The target was the F5/8 type C domain of human retinoschisin: CPYHKPLGFESGEVTPDQITCSNPEQYVGWYSSWTANKARLNSQGFGCAWLSKFQDSSQWLQIDLKEIKVISGILTQGRCDIDEWMTKYSVQYRTDERLNWIYYKDQTGNNRVFYGNSDRTSTVQNLLRPPIISRFIRLIPLGWHVRIAIRMELLEC

The starting design was an 82-residue minibinder: GELKDLSGAGSMSPEEEAAFRAAVENMSDDERESKLLQLLGQAIERKPKFTAQDALKYLAAFRQSDEEGKIEILVKLKAYVQ

Folding the sequences together gives this model.
């Protein structure tokens, strides 16, 4: 994979309907400004990130790529305004809604644990070797500082 | 487009091929596709001439194939990435 192109979270090419999360019915009141669609790299201001409603390992942020693509990297940042971020995550993917989720594995066959952020502003890059060939991708938070908070970008091969 | 020719890149012994073939013959189609995605990713990672577009073409061909065709694609890819 000689080139890693941003998919379009930051640019807006990834549209709001493509990004969803666990417990969407809970995004009422002030949480309605911190929905899955807000999880965009370098976003600033009020409502700059996805904030998970619950802080546990059952939560997820999902991306529908609309077609099967070759995803070669994940970039993450924390929340833009308050010290909240995701520190570790795993990744699931599937090519079709009818199929079971596949966990991205490490070399020993265990679910790969990616290190995320340790502050709110830095961009952490995790390249996928091998890349993911899929339509749907989920980030599954495994660790966080105060609250699960994500701004992100995907890199396409 | 045409599928990338995988011949001449990697190989399996006859014993390895027989074992892999038996394993994938026992898989469901969902499991075979999961294995395919792993192998396609390995091909992209390990083989400089195997592109992301090659992988997408192989996935499409795999989905259009009957059971025997799916197994043959898996066997060729396994040999290719080794």
């Amino acid at each position: 994979c000689p080139y890693h192109k941003p998919l379009g979270f930051e640019s807006g090419e990834v549209t709001p309907d493509q990004i969803t999360c666990s417990n969407p019915e809970q995004y009422v009141g002030w949480y309605s400004s911190w929905t899955a669609n807000k999880a965009r790299l370098n976003s600033q201001g009020f409502g700059c990130a996805w904030l998970s409603k619950f802080q546990d390992s059952s939560q997820w942020l999902q991306i529908d790529l609309k077609e099967i693509k070759v995803i070669s990297g994940i970039l993450t940042q924390g929340r833009c305004d308050i010290d909240e971020w995701m520190t570790k995550y795993s990744v699931q993917y599937r090519t079709d809604e009818r199929l079971n989720w596949i966990y991205y594995k490490d070399q020993t066959g265990n679910n790969r644990v990616f290190y995320g952020n340790s502050d709110r502003t830095s961009t952490v890059q995790n390249l996928l070797r091998p890349p993911i060939i899929s339509r749907f991708i989920r980030l599954i938070p495994l660790g966080w500082h105060v609250r699960i908070a994500i701004r992100m970008e995907l890199l396409e091969c | 487009g045409e599928l990338k020719d995988l011949s001449g890149a990697g190989s399996m012994s006859p014993e390895e091929e027989a074992a892999f073939r038996a394993a994938v013959e026992n898989m469901s189609d969902d499991e075979r596709e999961s294995k395919l995605l792993q192998l396609l990713g390995q091909a992209i990672e390990r083989k400089p001439k195997f592109t992301a577009q090659d992988a997408l073409k192989y996935l499409a061909a795999f989905r259009q194939s009957d059971e025997e065709g799916k197994i043959e694609i898996l066997v060729k890819l396994k040999a290719y990435v080794q």

All structures and outcomes described here were computed, and none was measured experimentally.

The first trial, A52I, was predicted to lower affinity. In the binder's third helix, Ala52 had rested against the target's Val70 and Cys157. Isoleucine kept only Val70, and contacts shifted along the binder's second helix, where Ile44, for example, lost the target's Pro131. The larger side chain may have nudged the whole binder out of position.

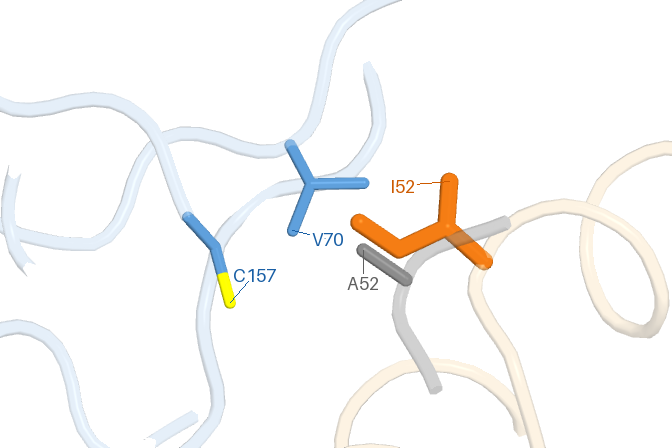
The A52I substitution beside target Val70 and Cys157, with the old side chain in gray, the new one in orange and target residues in blue. These views use one predicted model apiece and draw its polar contacts as dashes; the description keeps to bonds found in a majority of the models.

With D30S, the predicted affinity probably trailed that of the best design so far, still the starting sequence. Asp30, in the binder's second helix, had leaned on the target's Leu99, which serine hardly reached. If the loss was real, a side chain too short for this target loop would explain it.

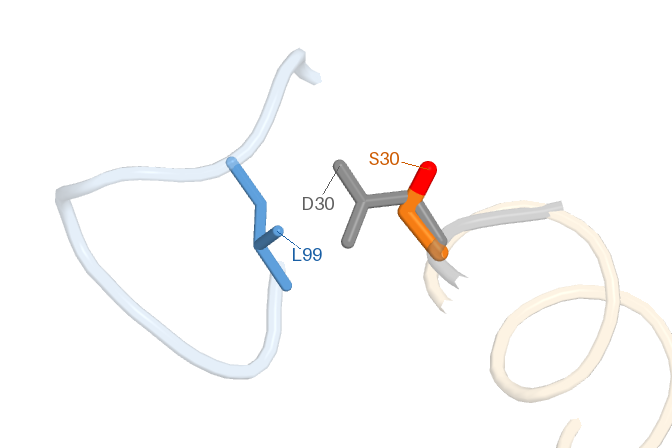
The D30S substitution with the target's Leu99.

Checked in silico, I44M looked like a large downgrade. Ile44, further along the binder's second helix, had touched the target's Pro131. Methionine kept that contact and added the target's Val70 and Ile133, while binder Asp30 gained a salt bridge to target Arg98. These gains did not explain the result, though a long, flexible chain may have fitted less well than compact isoleucine.

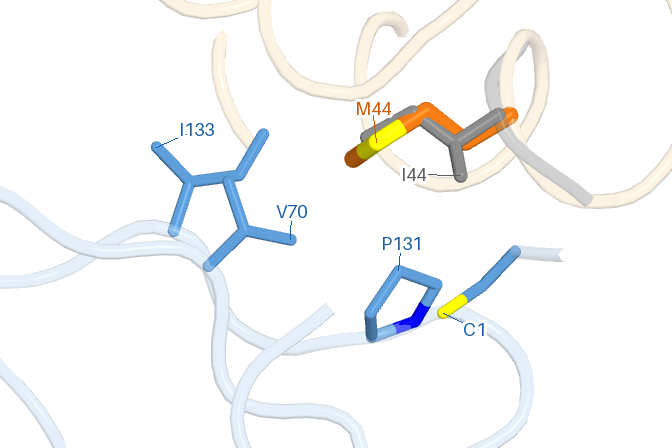
The I44M substitution among target Cys1, Val70, Pro131 and Ile133.

Computed against the best design so far, L3A came out flat for binding. Position 3 lay in a binder loop, and neither leucine nor alanine made lasting contact with the target. Trimming it presumably left the interface undisturbed, and the substitution was not kept.

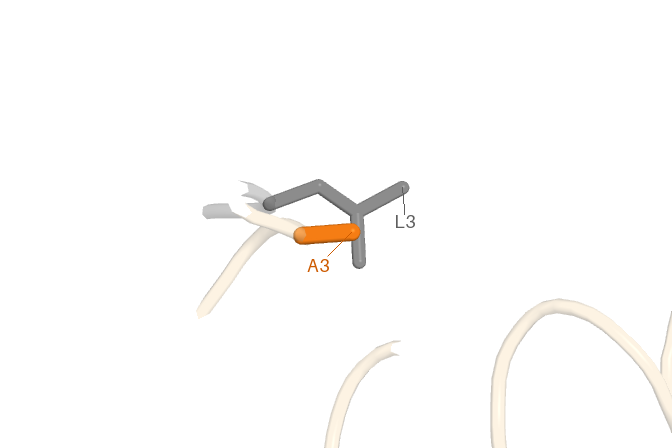
The L3A substitution, with no target residue near enough to be drawn.

Variant D30Y was predicted to roughly preserve affinity. Like the aspartate it replaced, tyrosine lay against the target's Leu99, but it also reached the neighbouring Asn100 and hydrogen-bonded to its backbone. Binder Ile44 picked up target Cys1 and Val70 as well. The added contacts brought no clear benefit, for reasons they did not reveal, and aspartate stayed.

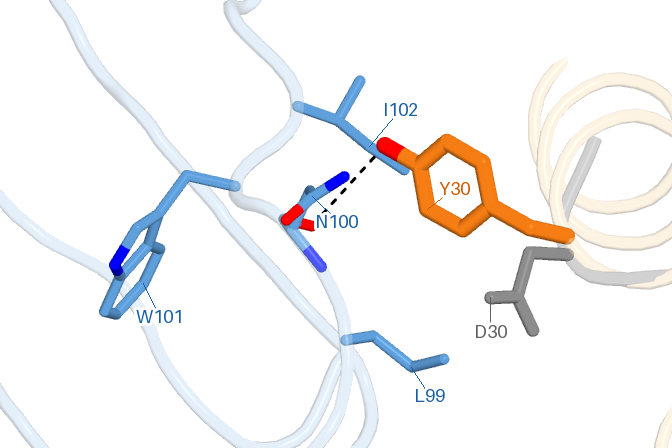
The D30Y substitution beside target Leu99, Asn100, Trp101 and Ile102.

The modelled affinity conferred by R63E exceeded that of the starting design, making this variant the best design so far. Arg63, in the binder's third helix, had hydrogen-bonded to the target's Thr95, whereas glutamate made no persistent contact. Elsewhere, binder Ile44 gained target Val70, and binder Asp30 slipped away from target Leu99. Why would giving up a hydrogen bond help? The contacts did not settle that, but removing a long arginine or reversing its charge may have let the binder seat more comfortably. R63E was carried forward.

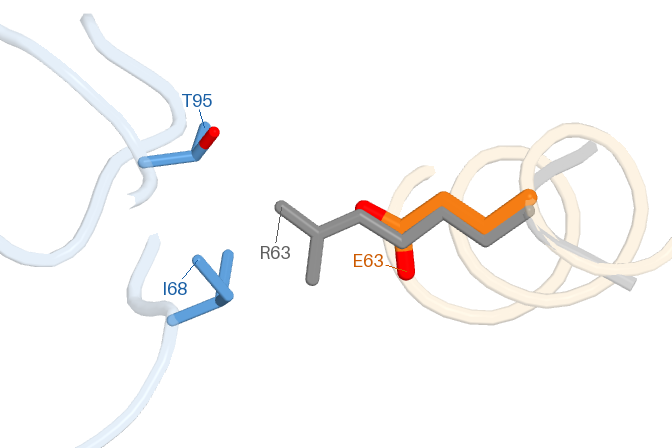
The R63E substitution with the target's Ile68 and Thr95.

On that new background, I44L looked like a downgrade in silico. The binder's Ile44 had sat against target Val70 and Pro131, and leucine traded Val70 for Ile133. Binder Leu40 lost its own contact with Ile133, although binder Leu37 gained target Tyr93. Leucine and isoleucine are the same size, so shape was the likely issue. Like methionine, leucine lacks a branch next to the backbone, and both replacements had reached toward Ile133.

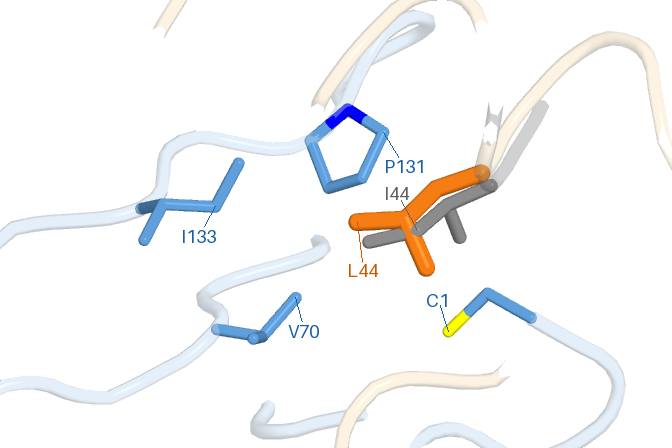
The I44L substitution among target Cys1, Val70, Pro131 and Ile133.

The computed outcome for L40Y was strongly negative for binding. Leu40, in the binder's second helix, had pressed against the target's Ile133, which tyrosine only grazed. Binder Glu33 lost its hydrogen bond to target Thr95, and binder Ile44 and Leu56 lost target Val70 and Ile68, respectively. New contacts, including a salt bridge from binder Asp30 to target Arg98, did not compensate. A bulky ring with a polar tip apparently disrupted a hydrophobic site that suited leucine.

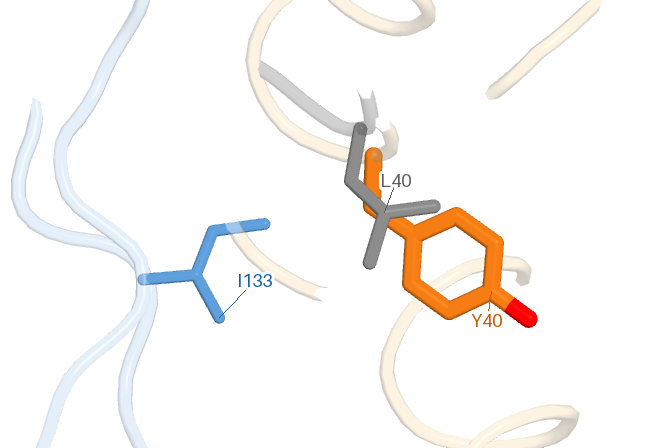
The L40Y substitution with the target's Ile133.

Variant E33Y was predicted to be affinity-lowering. Glu33, also in the binder's second helix, had both touched and hydrogen-bonded to the target's Thr95. Tyrosine did the same and added the target's Leu99, and other residues in that helix gained contacts too. In the third helix, however, binder Leu56 lost target Ile68 and Val70. Accommodating the ring may have favored one helix at the expense of the other.

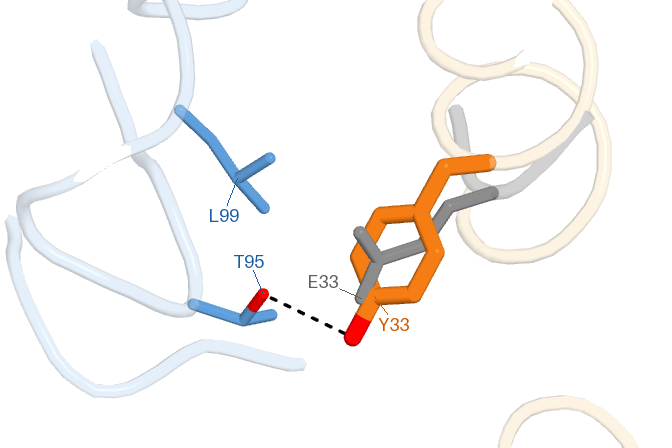
The E33Y substitution beside target Thr95 and Leu99.

With E45L, predicted affinity slightly exceeded that of the best design so far. Glu45, in the binder's second helix, had lain against the target's Arg129 and Pro130, and leucine kept the same partners. A nonpolar side chain could suit the proline ring and the hydrocarbon stretch of arginine, but the unchanged contacts offered little explanation for this small edge. E45L was carried forward alongside R63E.

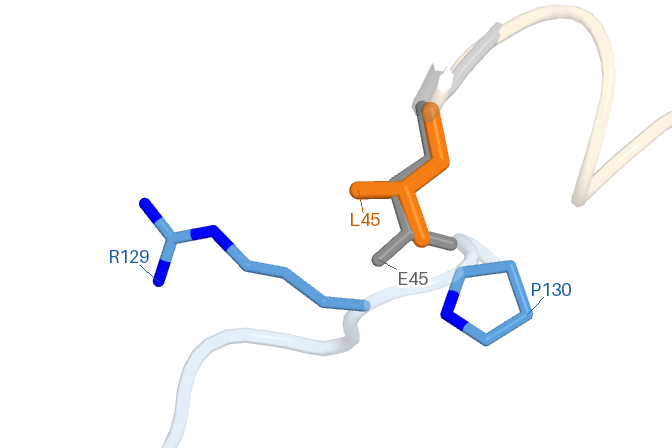
The E45L substitution beside target Arg129 and Pro130.

Checked in silico, S34A looked like a wash. Ser34, in the binder's second helix, touched the target's Ile102 in the best design so far, and alanine did likewise. The serine hydroxyl seemed to contribute little, which made sense opposite a side chain unable to form hydrogen bonds. Serine was retained.

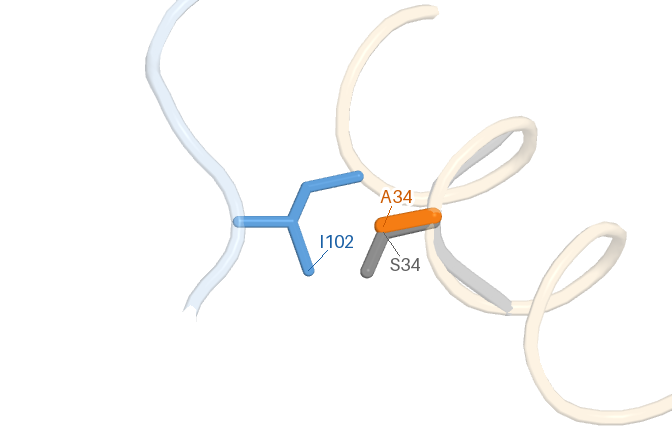
The S34A substitution with the target's Ile102.

Computed against the best design so far, G41A was negative for binding. Gly41, in the binder's second helix, had only brushed the target's Pro130, Pro131 and Ile133. Alanine made firmer contact with both prolines, but binder Ser34 lost target Ile102. Alanine usually stabilizes a helix better than glycine, yet here its methyl group may have acted as a wedge where the helix needed to lie close to the target.

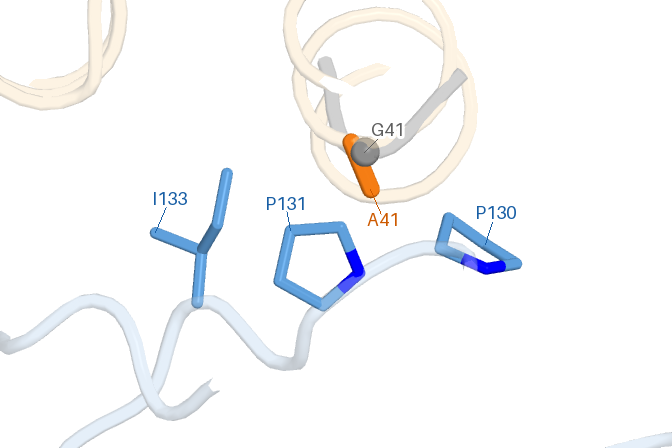
The G41A substitution facing target Pro130, Pro131 and Ile133.

Variant D30E was predicted to enhance affinity. In the best design so far, the binder's Asp30 scarcely reached the target's Leu99 and Asn100. Glutamate, longer by one methylene group, settled against both and hydrogen-bonded to the backbone and the side chain of Asn100. Reach alone seemed insufficient, since tyrosine had found that backbone on an earlier background without benefit. The likelier advantage was length combined with a carboxylate able to engage the asparagine side chain too. D30E joined E45L and R63E.

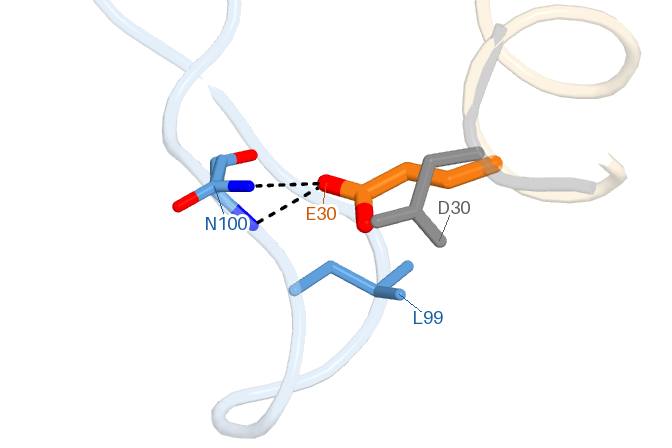
The D30E substitution beside target Leu99 and Asn100.

The modelled affinity conferred by S34V about equalled that of the best design so far. Valine met the target's Ile102 just as serine and alanine had, and its extra nonpolar surface brought no evident reward. This binder position appeared tolerant of small side chains, and serine again stayed.

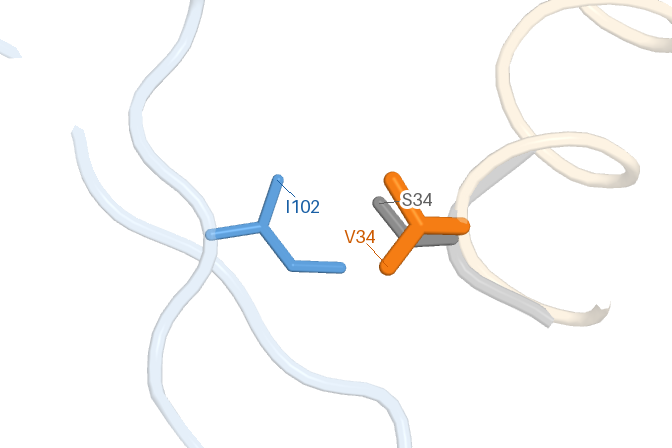
The S34V substitution with the target's Ile102.

In silico, E33W looked like a severe downgrade. The binder's Glu33 had rested on the target's Thr95 and hydrogen-bonded to it, but with tryptophan the binder could not be placed reliably, so no new contacts could be trusted. Together with the tyrosine trial, this suggested that large aromatic rings were hard to accommodate at position 33.

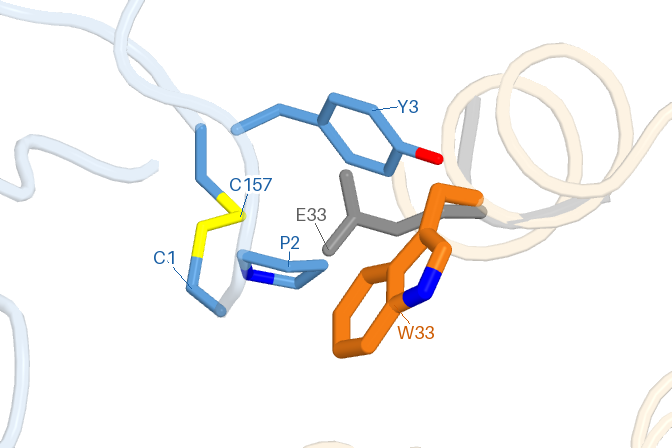
The E33W substitution, with the old binder overlaid on the new pose and target Cys1, Pro2, Tyr3 and Cys157 drawn.

The computed outcome for L45E, which restored the original residue, was flat for binding. Glutamate touched the target's Arg129 and Pro130 as leucine had, and binder Ile44 gained target Val70. Leucine stayed, but its earlier slight advantage was not evident with Glu30 in the binder, so any preference at position 45 was probably marginal.

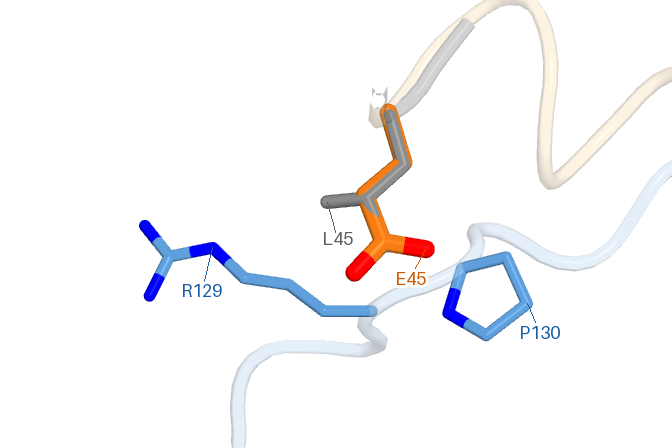
The L45E substitution beside target Arg129 and Pro130.

Variant L37F was predicted to lower affinity sharply. Leu37, in the binder's second helix, had nestled against the target's Thr95 and Ile133. Phenylalanine kept both and added target Ile68, but binder Glu30 lost its packing and hydrogen bonds with target Asn100. The ring plausibly displaced the helix enough to break polar contacts two turns away.

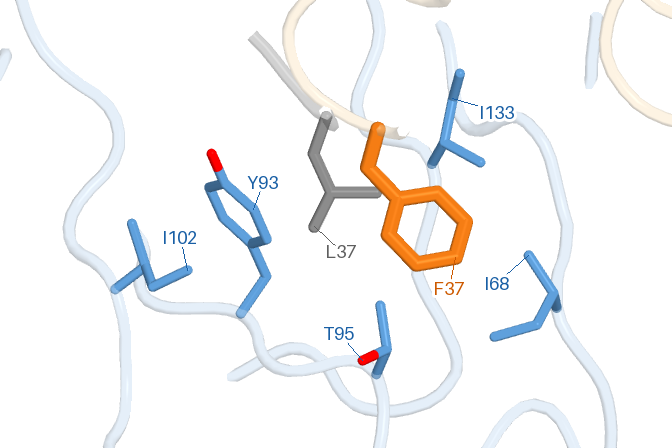
The L37F substitution among target Ile68, Tyr93, Thr95, Ile102 and Ile133.

The best design overall carried D30E/E45L/R63E. It was predicted to bind far better than the starting design, and its interface was modelled with confidence.

Its sequence was: GELKDLSGAGSMSPEEEAAFRAAVENMSDEERESKLLQLLGQAILRKPKFTAQDALKYLAAFEQSDEEGKIEILVKLKAYVQ

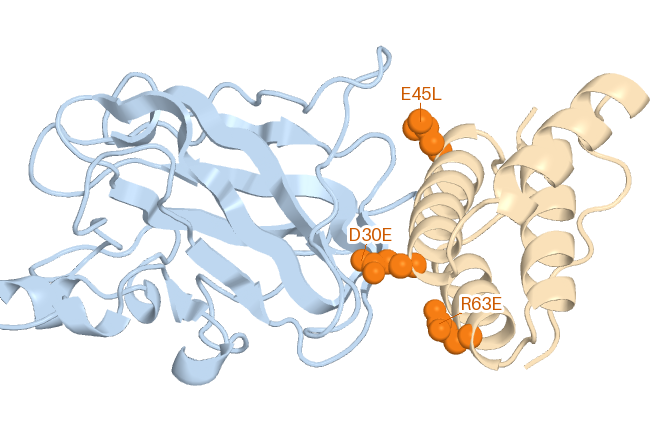
The whole final complex, with the target in pale blue, the binder in pale orange and the side chains changed by D30E/E45L/R63E as orange spheres.

So what did this target want from a binder? The predictions favored aliphatic side chains closely fitted to a largely hydrophobic surface. From the binder's second helix, Leu37 and Leu40 covered target Ile133, and Ile44 met target Pro131, with Gly41 apparently leaving room for a close approach. From the third helix, small Ala52 sat against target Val70 and Cys157. Binder Leu56 touched target Ile68 and Val70, and binder Leu59 also met Ile68, although neither leucine was varied.

Beside that surface, the predictions favored glutamates at binder positions 30 and 33, hydrogen-bonding to target Asn100 and Thr95, respectively. They also preferred glutamate to arginine at binder position 63, despite its lack of a lasting contact. Position 34 accepted serine, alanine or valine, and position 45 showed at most a slight preference for leucine over glutamate.

The changes to avoid in the binder, according to the predictions, were aromatic rings at 33, 37 and 40, added bulk at 41 and 52, leucine or methionine at 44, and probably a shorter side chain at 30. Several of these made new contacts while breaking others some distance away, so the predictions favored side chains that fitted their own site and left both helices well seated.